Biochemist: The surface this nanobody covers is a stretch of beta strand, with neighbouring helix and loop residues, on a pyridoxamine 5'-phosphate oxidase N-terminal domain-containing protein from Candidatus Tectomicrobia.

The target is: MAVPIPESHMRLLTEPIIAHLATIMPDGRPQVNPVWCDYDGTNVRVNAADDRQKSRNMVKRHYATVFLADGPYFWMEIRGRVIDVTKDGAMDHMHVMAKKYTGRDRYTPLREGETRVMYTIDPERVVVFGS

The starting nanobody is: QVQLQESGGGLVQAGGSLRLSCAASGQTFSIFTMGWFRQAPGKEREFVALIRLRIGKTYYADSVQGRFTISRDNAETTVYLQMNSLKPEDTAVYYCAAGVYSPLTKREDYDYWGQGTQVTVSS

Modelled complex:
Amino acid sequence: MAVPIPESHMRLLTEPIIAHLATIMPDGRPQVNPVWCDYDGTNVRVNAADDRQKSRNMVKRHYATVFLADGPYFWMEIRGRVIDVTKDGAMDHMHVMAKKYTGRDRYTPLREGETRVMYTIDPERVVVFGS
Amino acid sequence: QVQLQESGGGLVQAGGSLRLSCAASGQTFSIFTMGWFRQAPGKEREFVALIRLRIGKTYYADSVQGRFTISRDNAETTVYLQMNSLKPEDTAVYYCAAGVYSPLTKREDYDYWGQGTQVTVSS
């Protein structure tokens, strides 16, 4: 069951804050990358091209942590489990993300033939700091 | 590193029903979609149904929509195919398949396959 996001820190998910996504490498070490994310009211969603290391990590080792901060004294760590992986609607999701982070209505792919995948992350534990 | 085992095939009269099962074992945490394909003699293996394991969303081929139902157990490692109103053209070997992405309707999109179970519908 998804843990609710505290109202005090919800803006970290809804504002265009760059998230840091931690995933588990094949050797068990963490990998961390900046990502766009959004929140559907229950789960955190991230979007990535299917050929990236973070993408392979989330498929093979289904735990992921999303970290969002507005300075060092206001932040949220969402420890989660990847519960869905889909290409269906993934480009539409990128358009939503482009609107959130850049103000543009549409995402322009960086590479021809890019395959986008939407990863749905179920929050299992939420840790916050600041007020 | 996932193994799939089908069961429940057999001979049934037209208009009858049959329930197939597919149990997944091994590293099942790395699969997100399970489904069924079928292959009649001399034909290509065709998509029948799939389920997105952890969210429960289902997809069906047009030819079975409304007659077949795919479902999962609480552990999300076994899927079932309830086949109602069976027709002679449903006669085939039914294969369980497992993979990552959704929707996965082409055989090339699935990483793991069962051995198949024969379903024969007599007129």

How do they meet?

Structural biologist: Every structure here is computed, and every effect on binding is a judgement drawn from the modelled interface, not a measurement. Numbering each chain sequentially, the binder's Phe32 in CDR1 rests on the target's Val59, Val82, Ile83 and Val85. CDR2 covers target Ile83 and Asp84, while CDR3 follows the strand towards target Asp88. Any mutant that improves the prediction becomes the parent sequence.

Biochemist: What does lysine in place of Arg54, in CDR2, do?

Structural biologist: It comes out behind in the prediction. Arginine lies against target Ile83, near the like charge of target Arg81. Lysine keeps that charge, but the mutant has no reliable placement, so the cause is unclear.

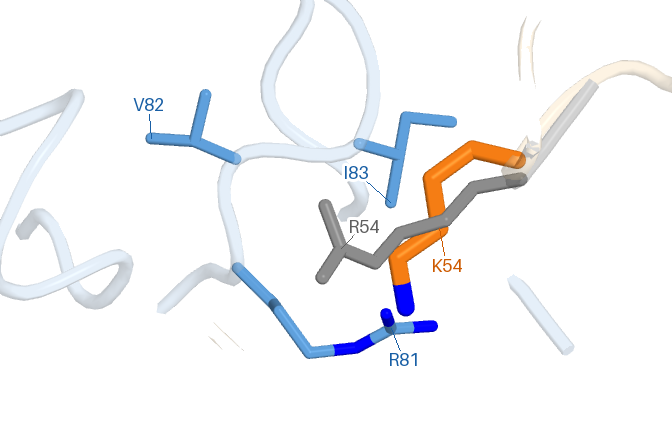
Lysine (orange) in place of Arg54 (gray), overlaid on the parent pose, with target Arg81, Val82 and Ile83 in blue. Each close-up shows one of several predicted models, with close polar atoms joined by dashes; some don't hold up in repeat predictions, and the text doesn't count them.

Biochemist: And valine in place of Phe29, in CDR1?

Structural biologist: That is predicted to strengthen binding, and it enters the parent sequence. Phenylalanine only grazes target Lys60 and His62, whereas valine settles against that histidine, which also gains a hydrogen bond from binder Arg54. The smaller side chain may allow a closer approach.

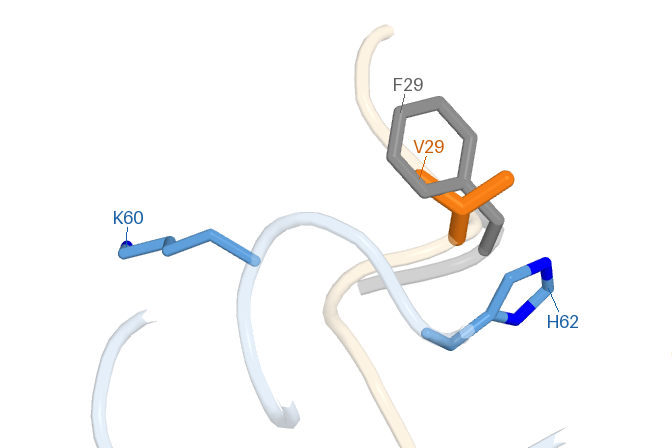
Valine in place of Phe29, beside target Lys60 and His62.

Biochemist: What about valine in place of Thr33 together with lysine in place of Arg54?

Structural biologist: The pair comes out ahead in the prediction, and both are kept. Neither residue at CDR1 position 33 touches the target consistently. Lysine retains contact with target Ile83 and the hydrogen bond to target His62, but loses packing on that histidine and a bond to target Val82's backbone. Binder Ser30 gains contact with target Val59. Lysine alone hurt an earlier parent, and valine is untested alone, so neither can take the credit.

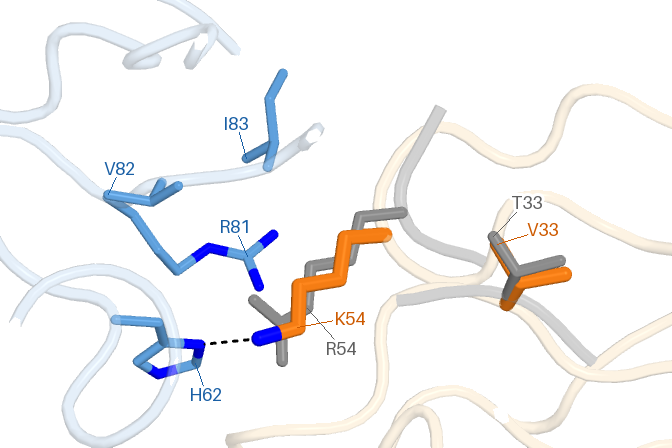
Valine in place of Thr33 and lysine in place of Arg54, with target His62, Arg81 and Ile83.

Biochemist: How does tryptophan in place of Phe32 fare?

Structural biologist: It falls far behind in the prediction. Phenylalanine fits against target Val59 and the strand from Val82 to Val85, while the mutant finds no dependable pose. The double ring is probably too bulky for this largely hydrophobic patch.

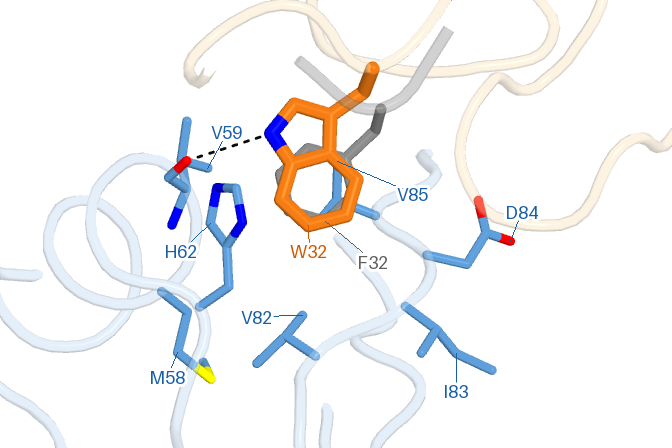
Tryptophan in place of Phe32, with target Val59, Val82 and Val85.

Biochemist: And isoleucine in place of Phe32?

Structural biologist: Binding is predicted to weaken greatly, again without a settled pose. Isoleucine is hydrophobic too, but its short, branched shape presumably cannot span the surface the flat ring covers.

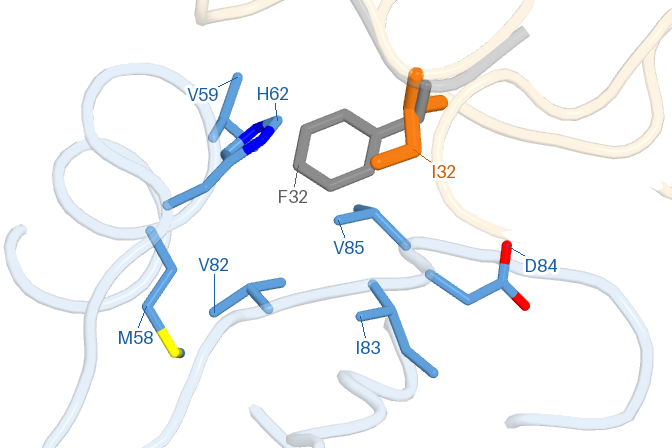
Isoleucine in place of Phe32, with target Val59, Ile83 and Val85.

Biochemist: In CDR3, what happens with aspartate in place of Pro103?

Structural biologist: It comes out far ahead in the prediction and joins the parent sequence. Proline simply leans on target Asp88. Aspartate touches target Thr86 and hydrogen-bonds to the backbone of target Lys87 and Asp88, while binder Leu104 gains contact with that lysine. Carboxylates pair well with backbone NH groups, which seems to outweigh the nearby negative charge of target Asp88.

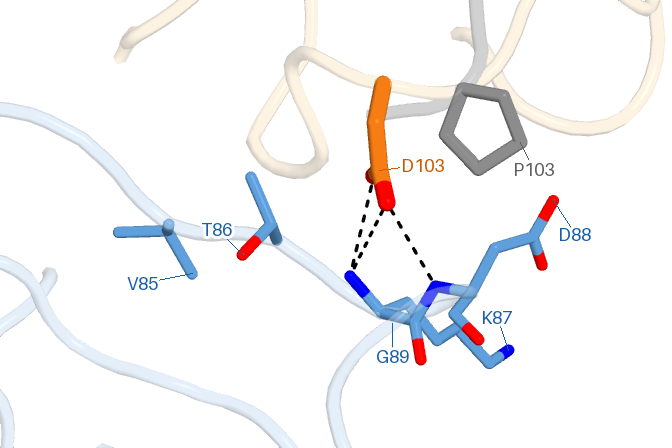
Aspartate in place of Pro103, beside target Thr86, Lys87 and Asp88.

Biochemist: Next door, tyrosine in place of Ser102?

Structural biologist: The prediction puts it far behind. Serine hydrogen-bonds to target Asp84 and to the backbone of target Val85, including a bond between the two main chains. The mutant cannot be placed with confidence, perhaps because a ring has no room where the chains run so close.

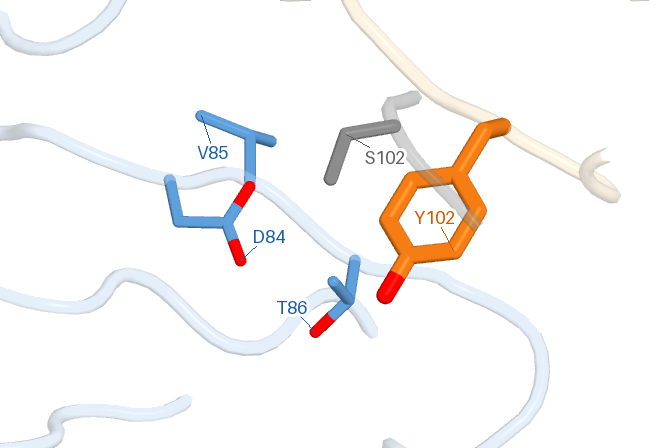
Tyrosine in place of Ser102, overlaid on the parent pose, with target Asp84, Val85 and Thr86.

Biochemist: What of methionine in place of Phe32?

Structural biologist: It is predicted to weaken binding sharply. Of the ring's partners, methionine keeps only target Val85, and binder Ser30, Val100 and Leu104 lose contacts too. That suggests the ring helps seat both CDR1 and CDR3.

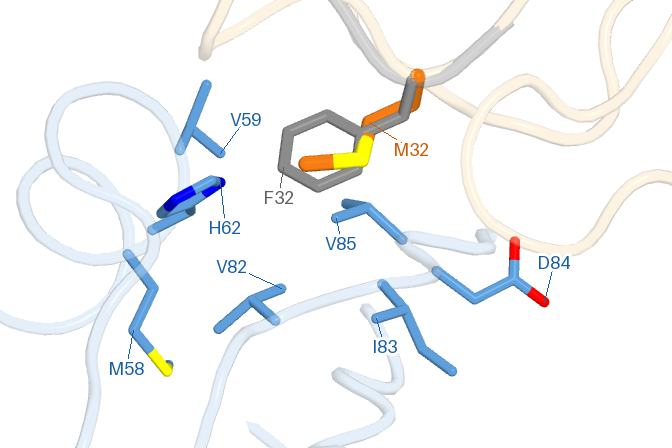
Methionine in place of Phe32, with target Val59, Val82 and Val85.

Biochemist: Suppose we combine lysine in place of Val29 with isoleucine in place of Phe32?

Structural biologist: That mutant lands far behind in the prediction. No trustworthy pose replaces valine's contact with target His62 or the ring's hydrophobic packing. Isoleucine was already very costly alone, so the lysine's share is unknown.

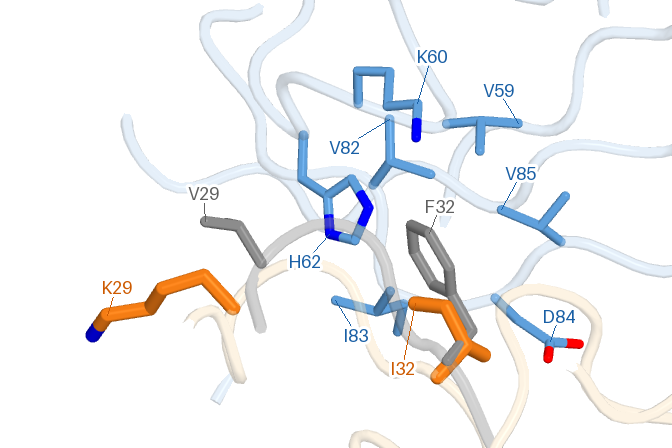
Lysine in place of Val29 and isoleucine in place of Phe32, with target Val59, His62 and Val85.

Biochemist: And glycine in place of Arg52, in CDR2?

Structural biologist: This mutation is predicted to strengthen binding and is carried forward. Arginine's salt bridge to target Asp84 disappears, and glycine makes no lasting contact, but binder Lys57 takes over the bridge. Removing the long side chain may give that lysine access. Binder Ser102 loses a hydrogen bond to target Val85, although their main chains stay paired.

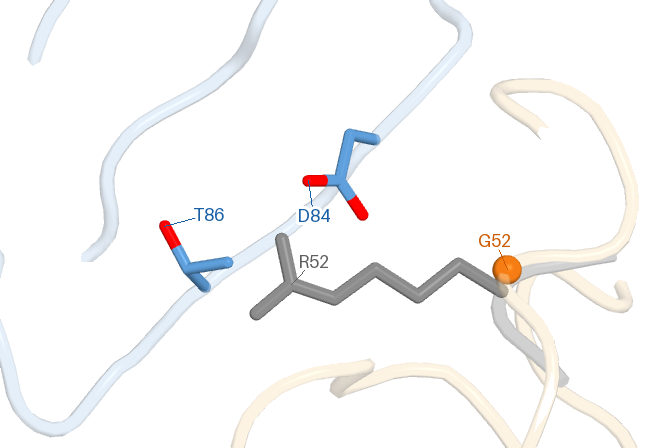
Glycine in place of Arg52, near target Asp84 and Thr86.

Biochemist: What does lysine in place of Tyr101 do to CDR3?

Structural biologist: It leaves the design far behind in the prediction, with no well-defined pose. Tyrosine lies across target Val85, Lys87 and Val117. Lysine lacks that broad ring and may also be repelled by the target's lysine.

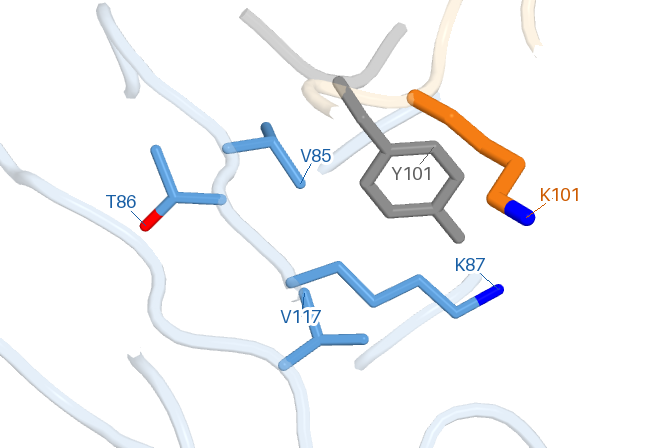
Lysine in place of Tyr101, overlaid on the parent pose, with target Val85, Lys87 and Val117.

Biochemist: How about glycine in place of Ser102?

Structural biologist: Binding is predicted to weaken. The main-chain bond to target Val85 survives, but target Asp84 loses both serine's hydrogen bond and the salt bridge from binder Lys57. The hydroxyl may hold that aspartate in position.

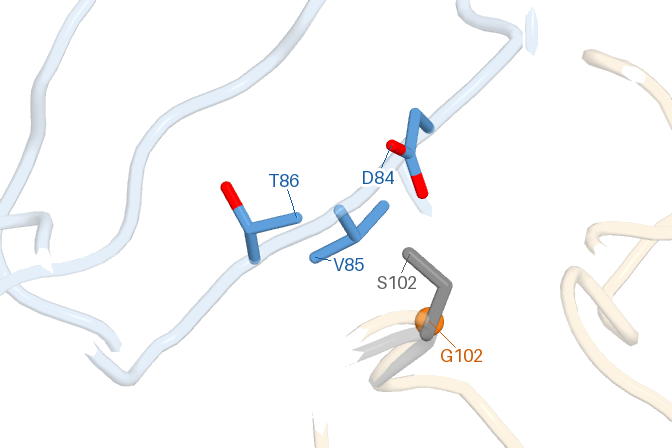
Glycine in place of Ser102, beside target Asp84, Val85 and Thr86.

Biochemist: And tyrosine in place of Lys54?

Structural biologist: It comes out far behind in the prediction. Tyrosine still touches target Ile83 but gives up lysine's hydrogen bond and packing with target His62. A salt bridge between binder framework residue Glu76 and target Arg81 also goes, along with some CDR1 contacts, so the ring may shift the whole nanobody.

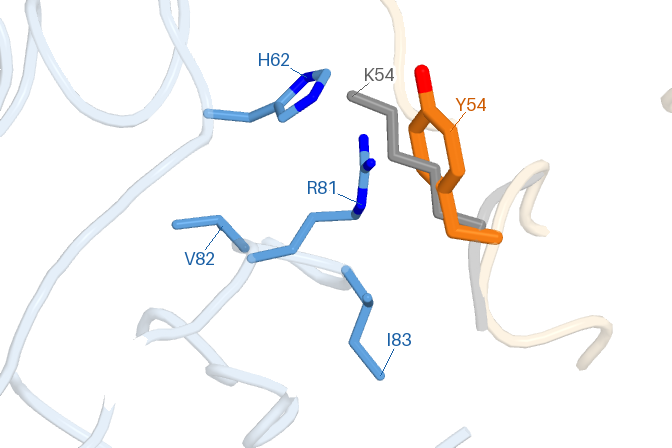
Tyrosine in place of Lys54, with target His62, Arg81 and Ile83.

Biochemist: What follows from aspartate in place of Ser102?

Structural biologist: Predicted binding weakens greatly, and the pose becomes uncertain. Serine's hydroxyl can donate a hydrogen bond to target Asp84, whereas a carboxylate would probably repel it.

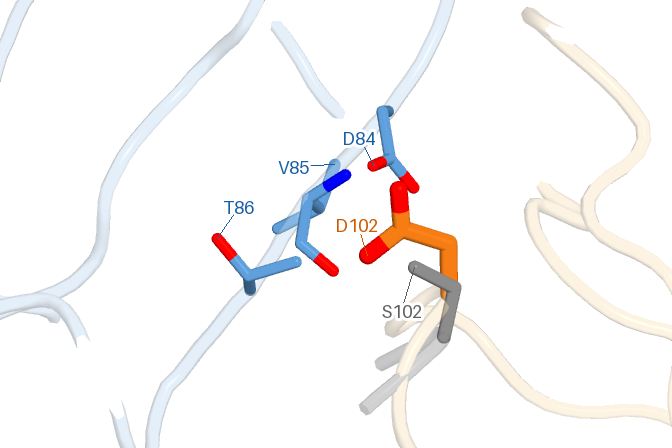
Aspartate in place of Ser102, overlaid on the parent pose, with target Asp84 and Val85.

Biochemist: And arginine in place of Asp103?

Structural biologist: That drops far behind in the prediction, without a convincing pose. A positive charge might seem to suit target Asp88, but arginine cannot accept hydrogen bonds from the target backbone as aspartate does, and those likely matter more.

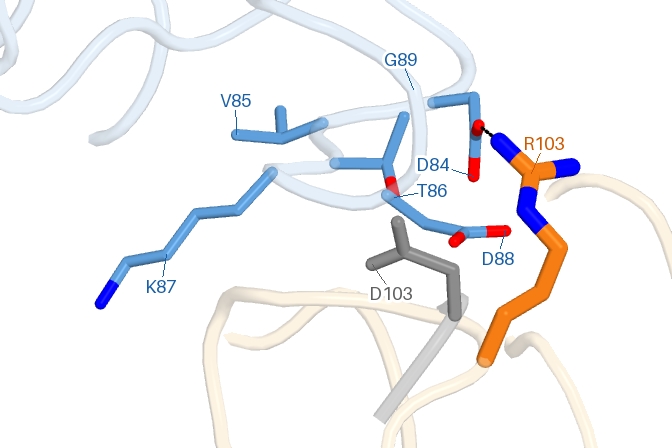
Arginine in place of Asp103, with target Thr86, Lys87 and Asp88.

Biochemist: What about tyrosine in place of Lys54 plus arginine in place of Val100?

Structural biologist: Together they are predicted to weaken binding severely. Tyrosine again loses target His62, and the framework salt bridge goes, as do binder Ser30's contacts. In CDR3, valine touches target Val59 and Val85, but arginine reaches only the former. Tyrosine alone does comparable harm in kind, leaving arginine's effect unresolved.

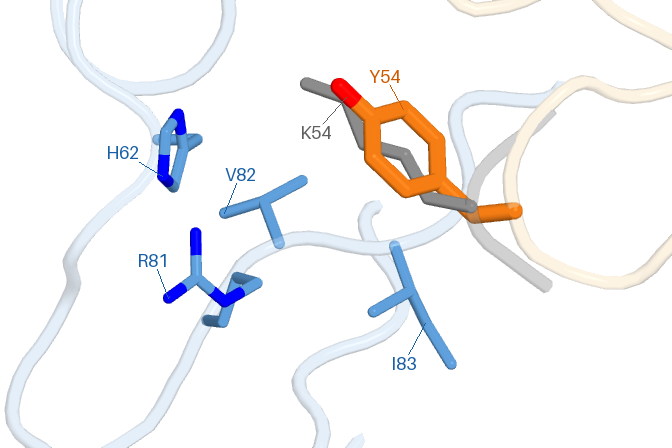
Tyrosine in place of Lys54 in the double mutant, with target His62, Arg81 and Ile83.

Biochemist: How does alanine in place of Asp103 do?

Structural biologist: It comes out far behind in the prediction. Alanine touches target Asp88 but makes none of aspartate's bonds to the backbone. Binder Lys57 loses its salt bridge and binder Leu104 its contact with target Lys87. A new hydrogen bond from binder Ser102 to target Thr86 apparently cannot compensate.

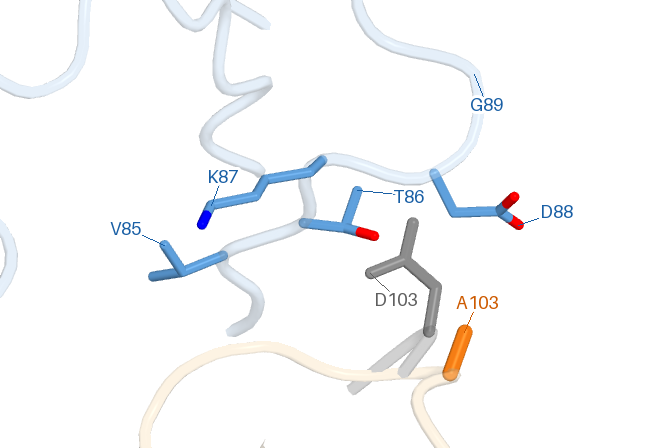
Alanine in place of Asp103, beside target Thr86, Lys87 and Asp88.

Biochemist: Which design is best overall?

Structural biologist: The one carrying Val29, Val33, Gly52, Lys54 and Asp103. It comes out far ahead of the start in the prediction, with a confidently modelled interface.

Its sequence is: QVQLQESGGGLVQAGGSLRLSCAASGQTVSIFVMGWFRQAPGKEREFVALIGLKIGKTYYADSVQGRFTISRDNAETTVYLQMNSLKPEDTAVYYCAAGVYSDLTKREDYDYWGQGTQVTVSS

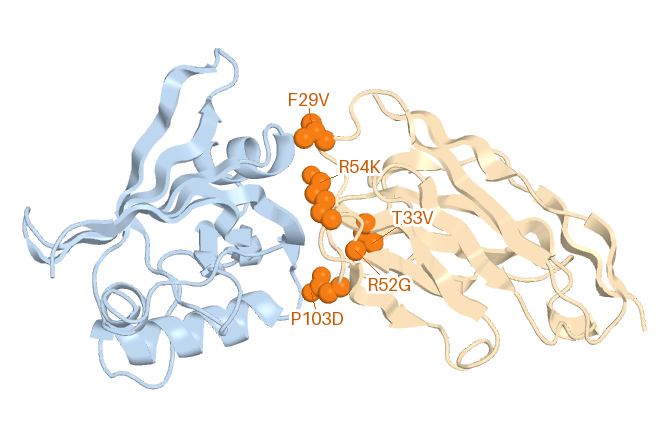
The final complex, with the target pale blue, the binder pale orange and side chains differing from the start as orange spheres.

Biochemist: So what does this target want from a binder?

Structural biologist: The predictions favor phenylalanine at binder position 32, on the hydrophobic patch around target Val59 and Val85, and tyrosine at 101, reaching target Val117. They favor a small hydroxyl at binder position 102, where the main chains pair, and a carboxylate at 103 to meet the backbone of target Lys87 and Asp88. Around that core, binder Val29 and Lys54 engage target His62, and binder Gly52 appears to let Lys57 reach target Asp84. The things to avoid in the binder are a larger, branched or flexible substitute at 32, tyrosine at 54, lysine at 101, bulk, negative charge or a missing hydroxyl at 102, and side chains at 103 that cannot accept hydrogen bonds.